Designing a minibinder against a NUDIX domain protein

A protein surface that mixes nonpolar and charged side chains poses a double problem: a binder must shield the oily groups from water without stranding the charges beside them. The site considered here, on a NUDIX domain protein from Micavibrio aeruginosavorus, was of this kind, with aromatic and aliphatic loop residues lying among acidic and basic ones.

Target sequence: MAKHTAPQVAGRALIVDRGRLLLVRGDGDGSFWTLPGGRADLGEDIKSCVRREVYEETGLTITVGDLYAVSEYYDPAAAHHTLQAHFICAIAAGEIQDSWVDHGGSVEEVRFFTHAELMELPIVFPDFLRNGEWNNGPVPVRYMGMDIKE

Starting design, a 69-residue minibinder with two helices: NRVLTPEEEREERLKRAKRILRVLIKVLKKLEAAPPKPNEDREHKRQRAISYARKRIKELRREIKELEQ

Predicted starting complex, target first:
């Protein structure tokens, strides 16, 4: 990935169903899970980005609701900087299928996790998911800070 | 089923932290030993995971120390 000349924007989906959060895992046998989503294209509004990325990665059709949180990631050595907008989402159609393929992407597994299961994961992005607050009722939108690679 | 006492909750937190630390150390060693990925985006994700794992190991060691006091 080329060095960033300006911060990039990504959209992420918080999809909670029956007290469980949807996460995705990619790239070989890595032990790290993330929220589904990705970088917005030029001219693409961020909610449309989230719908597109979730469909590509999981096959699910979702509604994208209110903003939940904003966070940032910065790697000074690589000159990579991304602002992540996290939205509350709901499944409108589809089910997770083992046969689904993320064409053009790297997602290899899609799974729902309870908070307790998530706490057992060695690596999960973003780290604030460990607080479990994503499973509570409505809360004020929060800025979660910038995660800087050391 | 029952509500845990504060001591029981401390013991469960301690057991979980030690379990995750053991796994995370193994994951970090595997990530560090792997050759760089040819795709730049995948290599960036690997480097991010390494950085996260190092930071998280420090946090877990601190948590374990505090819980054992």
């Amino acid at each position: 990935m080329a060095k960033h000349t300006a911060p990039q924007v990504a959209g992420r989906a918080l999809i909670v169903d029956r007290g469980r959060l949807l996460l995705v895992r990619g790239d070989g046998d890595g032990s790290f899970w993330t929220l589904p989503g990705g970088r917005a294209d030029l001219g693409e509004d961020i909610k449309s980005c989230v719908r597109r990325e979730v469909y590509e990665e999981t096959g699910l059709t979702i509604t994208v609701g209110d903003l939940y949180a904003v966070s940032e990631y910065y790697d000074p050595a690589a000159a990579h900087h991304t602002l992540q907008a996290h939205f509350i989402c709901a499944i409108a159609a589809g089910e997770i299928q083992d046969s689904w393929v993320d064409h053009g992407g790297s997602v290899e597994e899609v799974r729902f996790f309870t908070h307790a299961e998530l706490m057992e994961l060695p690596i999960v992005f973003p780290d604030f998911l460990r607080n479990g607050e994503w499973n509570n009722g409505p809360v004020p939108v929060r800025y979660m800070g910038m995660d800087i690679k050391e | 089923n029952r509500v845990l006492t504060p001591e029981e909750e401390r013991e469960e937190r301690l057991k979980r932290a030690k379990r995750i630390l053991r796994v995370l150390i193994k994951v970090l060693k595997k990530l560090e030993a792997a050759p760089p990925k040819p795709n730049e985006d995948r290599e960036h994700k690997r480097q991010r995971a390494i950085s996260y794992a190092r930071k998280r190991i420090k946090e877990l060691r601190r948590e374990i120390k505090e819980l054992e006091q």

Every structure and outcome described here was computed, and none was measured. Each design was made from the running best and compared with it.

(1) R56Y was predicted to make the binder bind the target far worse. In the starting design, R56 on the second helix rested against target R130, placing like charges close together. Tyrosine removed that repulsion, yet the variant could not be placed reliably on the target, so there were no new contacts to explain the loss.

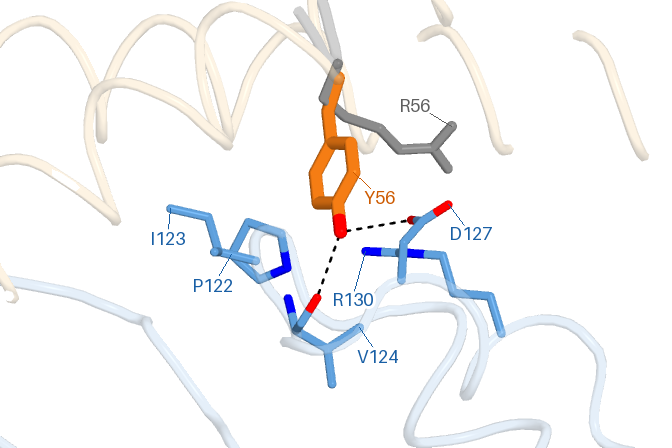
Binder mutation R56Y, with the old side chain in gray, the new one in orange, and target residues including I123, D127 and R130 in blue. In every panel, a dashed line is a polar contact in that particular model; the description keeps to bonds found in a majority of the models.

(2) When the binder took on R42H, the predicted result was essentially no change in binding. R42, on the second helix, had formed a salt bridge with target D27, whereas histidine lay against target S106. The bridge therefore seemed dispensable, or was offset by the new contact. The mutation was not kept.

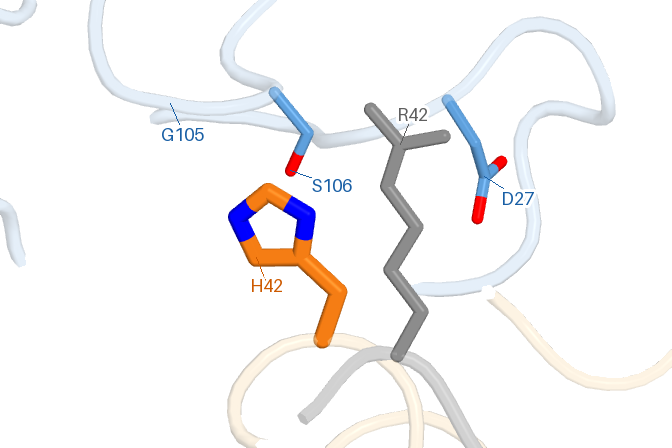
R42H beside target D27, G105 and S106.

(3) No appreciable effect on affinity was expected from K29A. Neither lysine nor alanine at this first-helix position engaged the target steadily, which probably accounted for the indifference. Elsewhere, binder H44 gained contact with target Y73, and binder R42 lost its close packing with target D27. The starting design remained the running best.

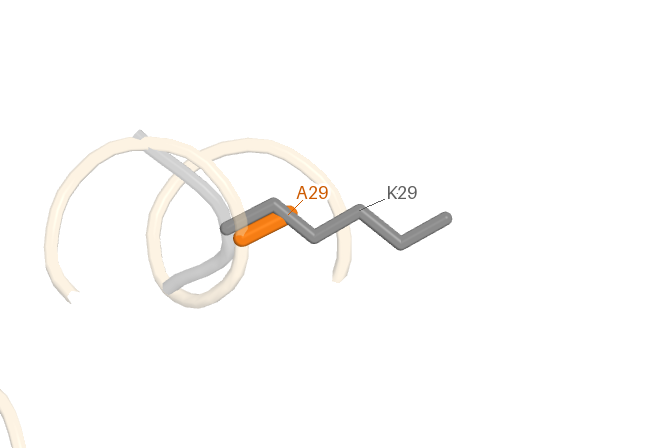
K29A, with no target residue near enough to be drawn.

(4) Carrying H44S, A49M and R56K, the modeled complex appeared far less stable than the running best. The original residues, all on the second helix, had met target H80, F32 and R130, respectively. No dependable binding mode emerged for the variant, and the loss could not be assigned to any single mutation.

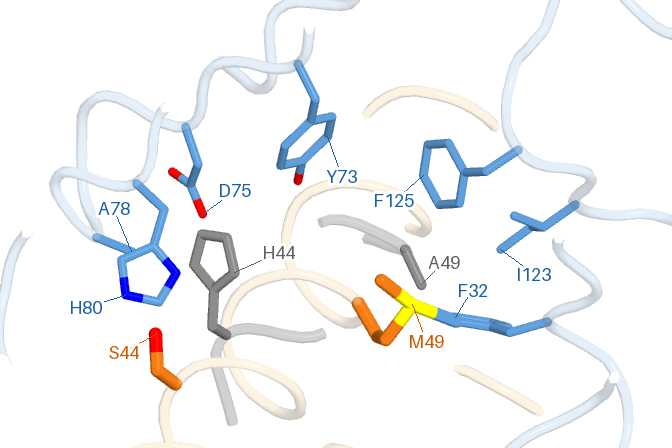
H44S and A49M among target residues including F32, Y73, H80 and F125.

(5) Modeling suggested that R16Y, I20S and H44Q greatly loosened binding. On the first helix, R16 had lain against target M119 and E120, and I20 against E120, while H44 on the second had met target H80. Serine may have removed useful nonpolar surface, but the variant's placement was too uncertain to show this, and the mutations were not separated.

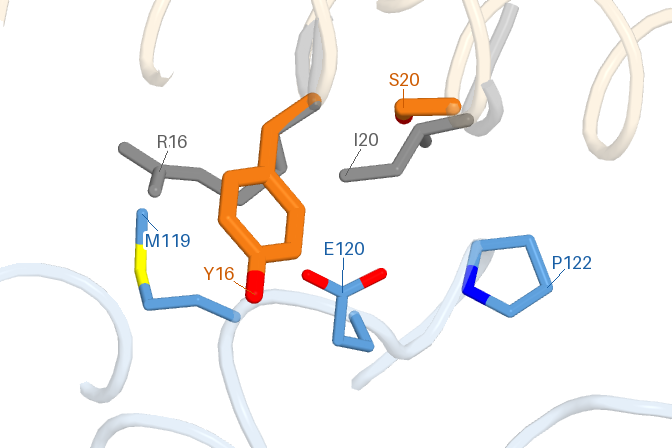
R16Y and I20S, laid onto the earlier design's pose, near target M119, E120 and P122.

(6) Following S51K, predicted affinity decreased. The small serine on the second helix had sat against target K149, whereas lysine formed a salt bridge with target D75. Meanwhile, binder K55 lost its bridge to target D147, and binder R48 and Y52 lost packing against target F125 and D127, respectively. The new ion pair apparently did not repay the disturbance to its neighbors.

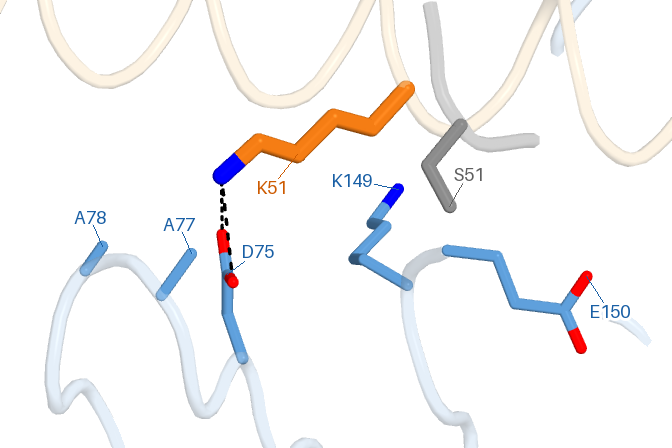
S51K near target D75, A78, K149 and E150.

(7) V27I, E40S and H44I were predicted to make the binder bind better. On the first helix, the larger I27 retained valine's contact with target S31 and also reached P122. In the loop, S40 only grazed target M1, whose backbone the glutamate had hydrogen-bonded. Binder I44 lay against target H80 as histidine had, and binder Q47 gained contact with target K149. Added nonpolar packing was a plausible cause, although no mutation could be credited alone. This design became the running best.

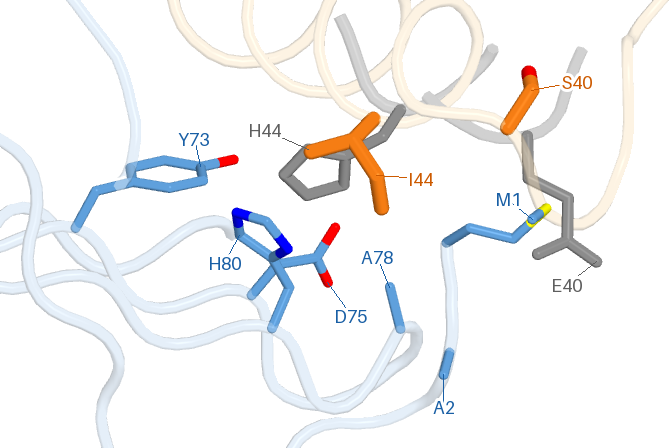
H44I and E40S with target residues including M1, Y73 and H80.

(8) When the binder took on A49S, the result was a predicted loss of binding. Alanine on the second helix had nestled against target F32, which the more polar serine scarcely reached. Binder R48 and Y52 picked up contact with that ring, and binder K55 paired with target D127, but binder V23, R42 and Q47 lost their respective interactions with target P122, D27 and K149. The exchange seemed unfavorable on balance, and alanine stayed.

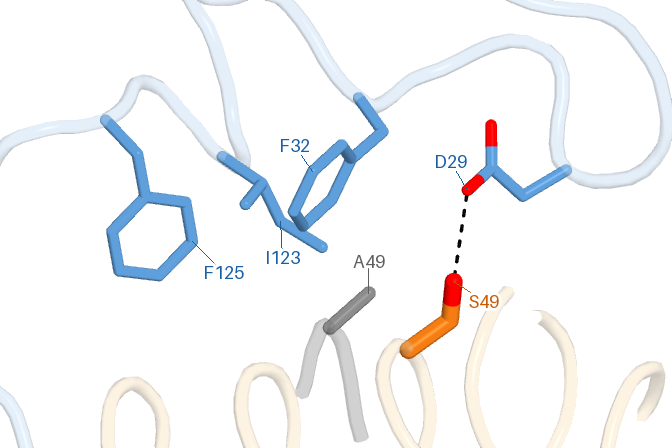
A49S near target D29, F32, I123 and F125.

(9) The computed effect of R48Y on affinity was strongly detrimental. R48, on the second helix, had lain against target Y73 and F125. Tyrosine kept these partners and added target F32, while binder Y52 gained a hydrogen bond to the backbone of target V124 and binder Q47 left target K149. The contacts did not explain so large a loss, though the aromatic rings may have preferred a cationic neighbor.

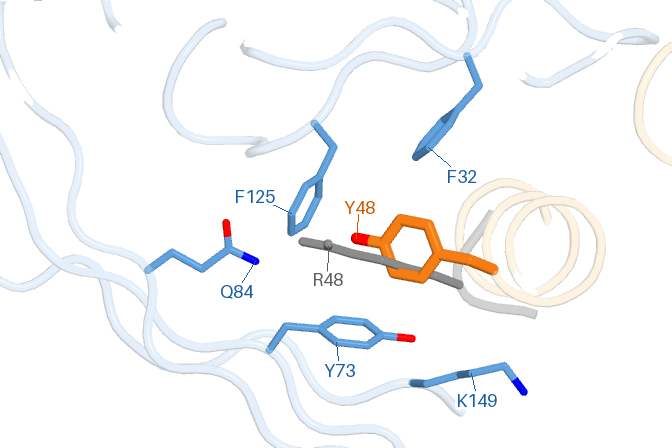
R48Y among target residues including F32, Y73 and F125.

(10) Carrying K45M, the modeled complex appeared more stable than the running best. Lysine on the second helix had only brushed target F32 and S106, whereas methionine settled against target F32 and F125. A flexible, uncharged side chain costs less to remove from water, and probably suited these rings better. Binder K30 and L31 also gained contact with target D29 and S31, respectively, and binder R48 formed a salt bridge with target D147. The mutation was carried forward.

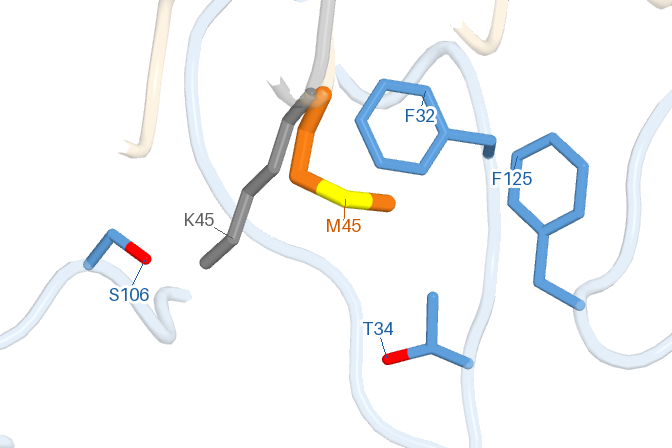
K45M beside target F32, T34, S106 and F125.

(11) The modeled complex suggested that A49S, made on this new background, tightened binding. Serine exchanged alanine's packing against target F32 for glancing contact with target S31, F32, I123 and F125, and binder I27 and L31 drew away from target S31. These contacts offered no clear reason for the gain. Only K45M distinguished this design from design 8, so methionine, by covering F32, may have relieved position 49 of that role. S49 was retained.

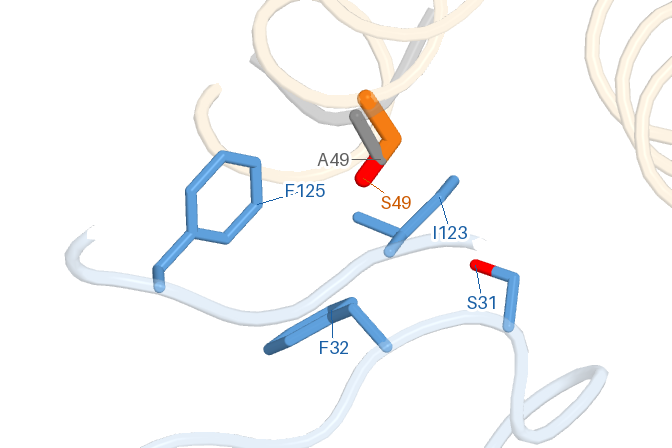
A49S near target S31, F32, I123 and F125.

(12) Following L31K, N39H and Q47L, predicted affinity decreased sharply. Where leucine on the first helix had hardly met the target, K31 formed salt bridges with target D27 and D29 and a hydrogen bond to S31. In the loop, H39 lost asparagine's backbone hydrogen bond with target M1, and on the second helix position 47 moved from target K149 to A78. The binder shifted as a whole, separating its M45 from target F125 and its D41 from target R39. That displacement may have outweighed the new polar contacts.

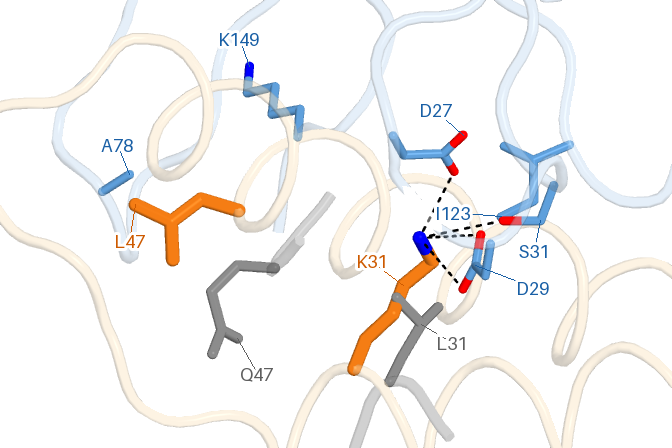
L31K and Q47L with target residues including D27, D29, S31, A78 and K149.

(13) R48Y, now alongside M45 and S49, was predicted to make the binder bind far worse. Tyrosine preserved arginine's contacts with target Y73 and F125 and hydrogen-bonded to target D147, while binder K30 and N39 lost their links to target D29 and M1. Similar losses on two backgrounds suggested that arginine's charge or shape mattered in this aromatic and acidic neighborhood.

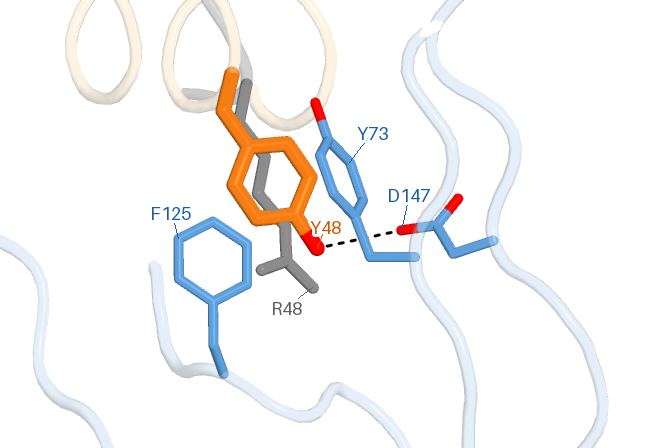
R48Y beside target Y73, F125 and D147.

(14) When the binder took on N39R, computed binding was about unchanged. This loop residue bonded to target M1 backbone to backbone both before and after, an interaction that need not depend on the side chain. Binder K30 lost contact with target D29 at no evident cost. The mutation was not adopted.

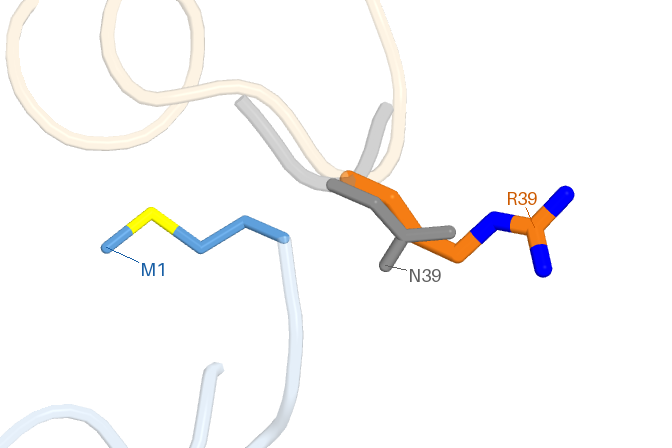
N39R next to target M1.

(15) The expected effect of L24R, D41E, Y52A and K55M on affinity was severely detrimental. Binder L24 had covered target P122 and I123, and binder Y52 had lain across target I123, F125 and D127 while hydrogen-bonding to D127 and R130. Binder D41 had touched target M1 and paired with target R39, whereas binder K55 had only skimmed target E150. The variant found no trustworthy position on the target. Adding a charge and removing a ring at the same nonpolar patch was a likely cause, though neither change was isolated.

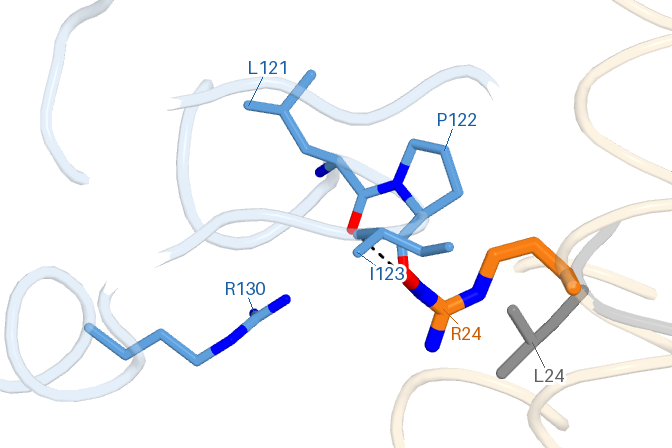
L24R near target L121, P122, I123 and R130.

(16) Carrying R42K, R54K and K65A, the modeled complex appeared about as stable as the running best. Lysine at binder position 42 preserved the salt bridge with target D27, as might be expected of another cation. Positions 54 and 65, also on the second helix, made no lasting contact in either form. The running best was unchanged.

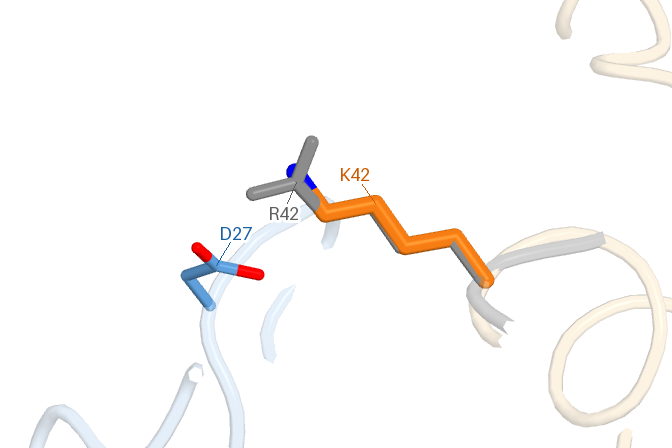
R42K beside target D27.

(17) The modeled complex suggested that Q47Y greatly loosened binding. Glutamine on the second helix had rested against target K149, but tyrosine lay against target M1 instead, and binder K30 lost contact with target D29. The rigid ring may have fitted poorly beside K149, although these changes only partly explained the size of the loss.

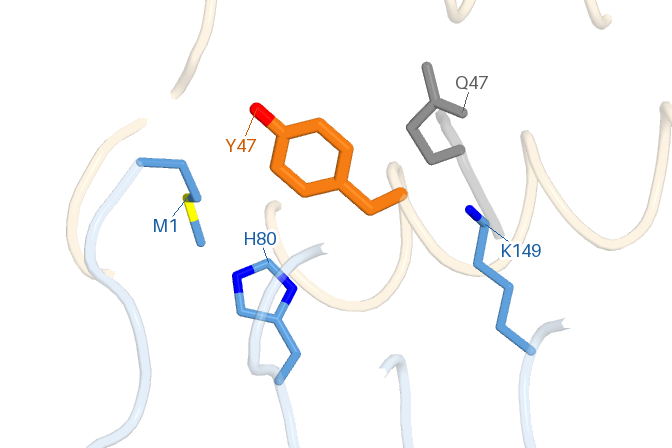
Q47Y with target M1, H80 and K149.

(18) Following N39D, Q47M and Y52A, predicted affinity fell steeply. Binder M47 still met target K149, but D39 gave up the backbone bond to target M1. Alanine at binder position 52 kept only a faint contact with target I123 in place of tyrosine's packing and hydrogen bonds. Binder V23, K30 and D41 also lost interactions, and binder E59 came near the like charge of target D127. Removal of the tyrosine was the most plausible cause, but again it had not been tested alone.

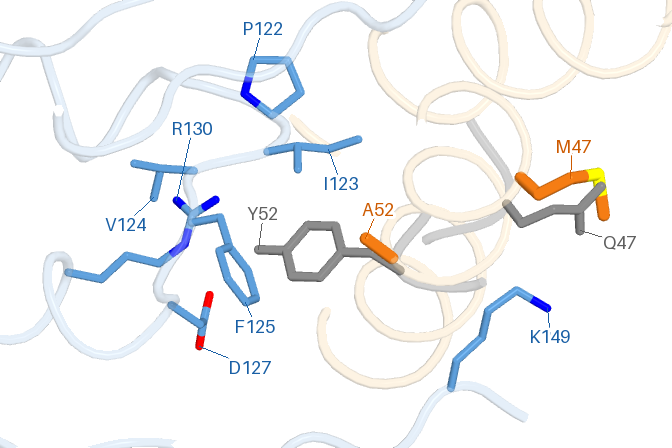
Y52A and Q47M with target residues including I123, F125, D127, R130 and K149.

(19) I20V, V23A, K26P and R42K were predicted to make the binder bind better. On the first helix, V20 kept isoleucine's contact with target E120, A23 largely withdrew from target P122, and P26, like the lysine before it, had no steady partner. Binder K42 maintained the bridge to target D27, while binder N39 lost its backbone bond to target M1. The contacts did not explain the gain. Smaller side chains and a proline, which tends to bend helices, may have altered how the first helix sat. All four mutations were kept.

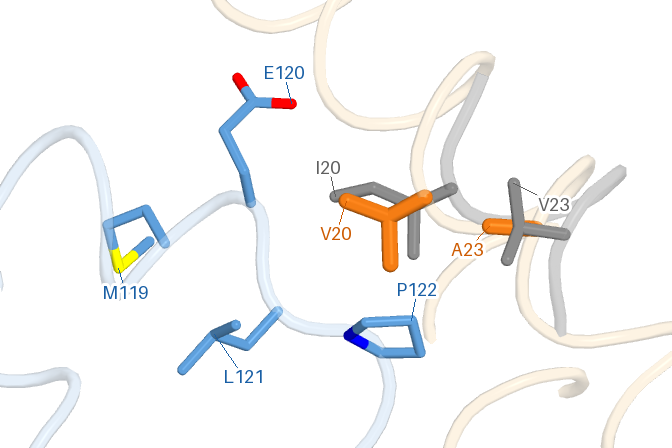
I20V and V23A near target M119, E120, L121 and P122.

Design 19 was the best overall. It carried I20V, V23A, K26P, V27I, E40S, R42K, H44I, K45M and A49S, and was predicted to bind far better than the starting design, with a confidently modeled interface.

Final sequence: NRVLTPEEEREERLKRAKRVLRALIPILKKLEAAPPKPNSDKEIMRQRSISYARKRIKELRREIKELEQ

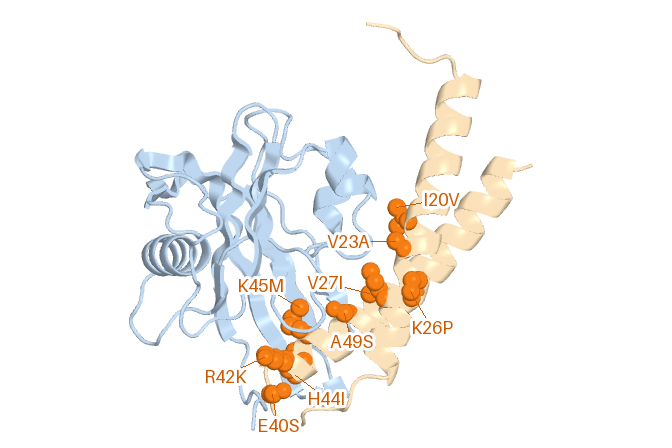
The final complex, with the target in pale blue, the binder in pale orange, and side chains that differ from the start as orange spheres.

Taken together, the predictions favored a binder whose second helix covered the target's aromatic residues. This meant methionine rather than lysine at binder position 45 against target F32 and F125, and arginine at 48 against target Y73 and F125. It probably also meant tyrosine at 52, covering target I123 and F125 while hydrogen-bonding to D127 and R130. Binder Q47 and S51 suited the surface around target K149, and serine at 49 was favored only once M45 was present.

With less certainty, since they changed only in groups, the predictions favored aliphatic residues at binder positions 20, 24 and 27 along target E120, P122 and I123, and at 44 against target H80. Complementary charges completed the interface, with binder R19, D41, K42 and K55 facing target E120, R39, D27 and D147, respectively, although position 42 tolerated substitution. The predictions disfavored tyrosine at binder positions 47, 48 and 56, lysine at 51, and combinations that removed Y52 or gained salt bridges at the expense of packing against target F125.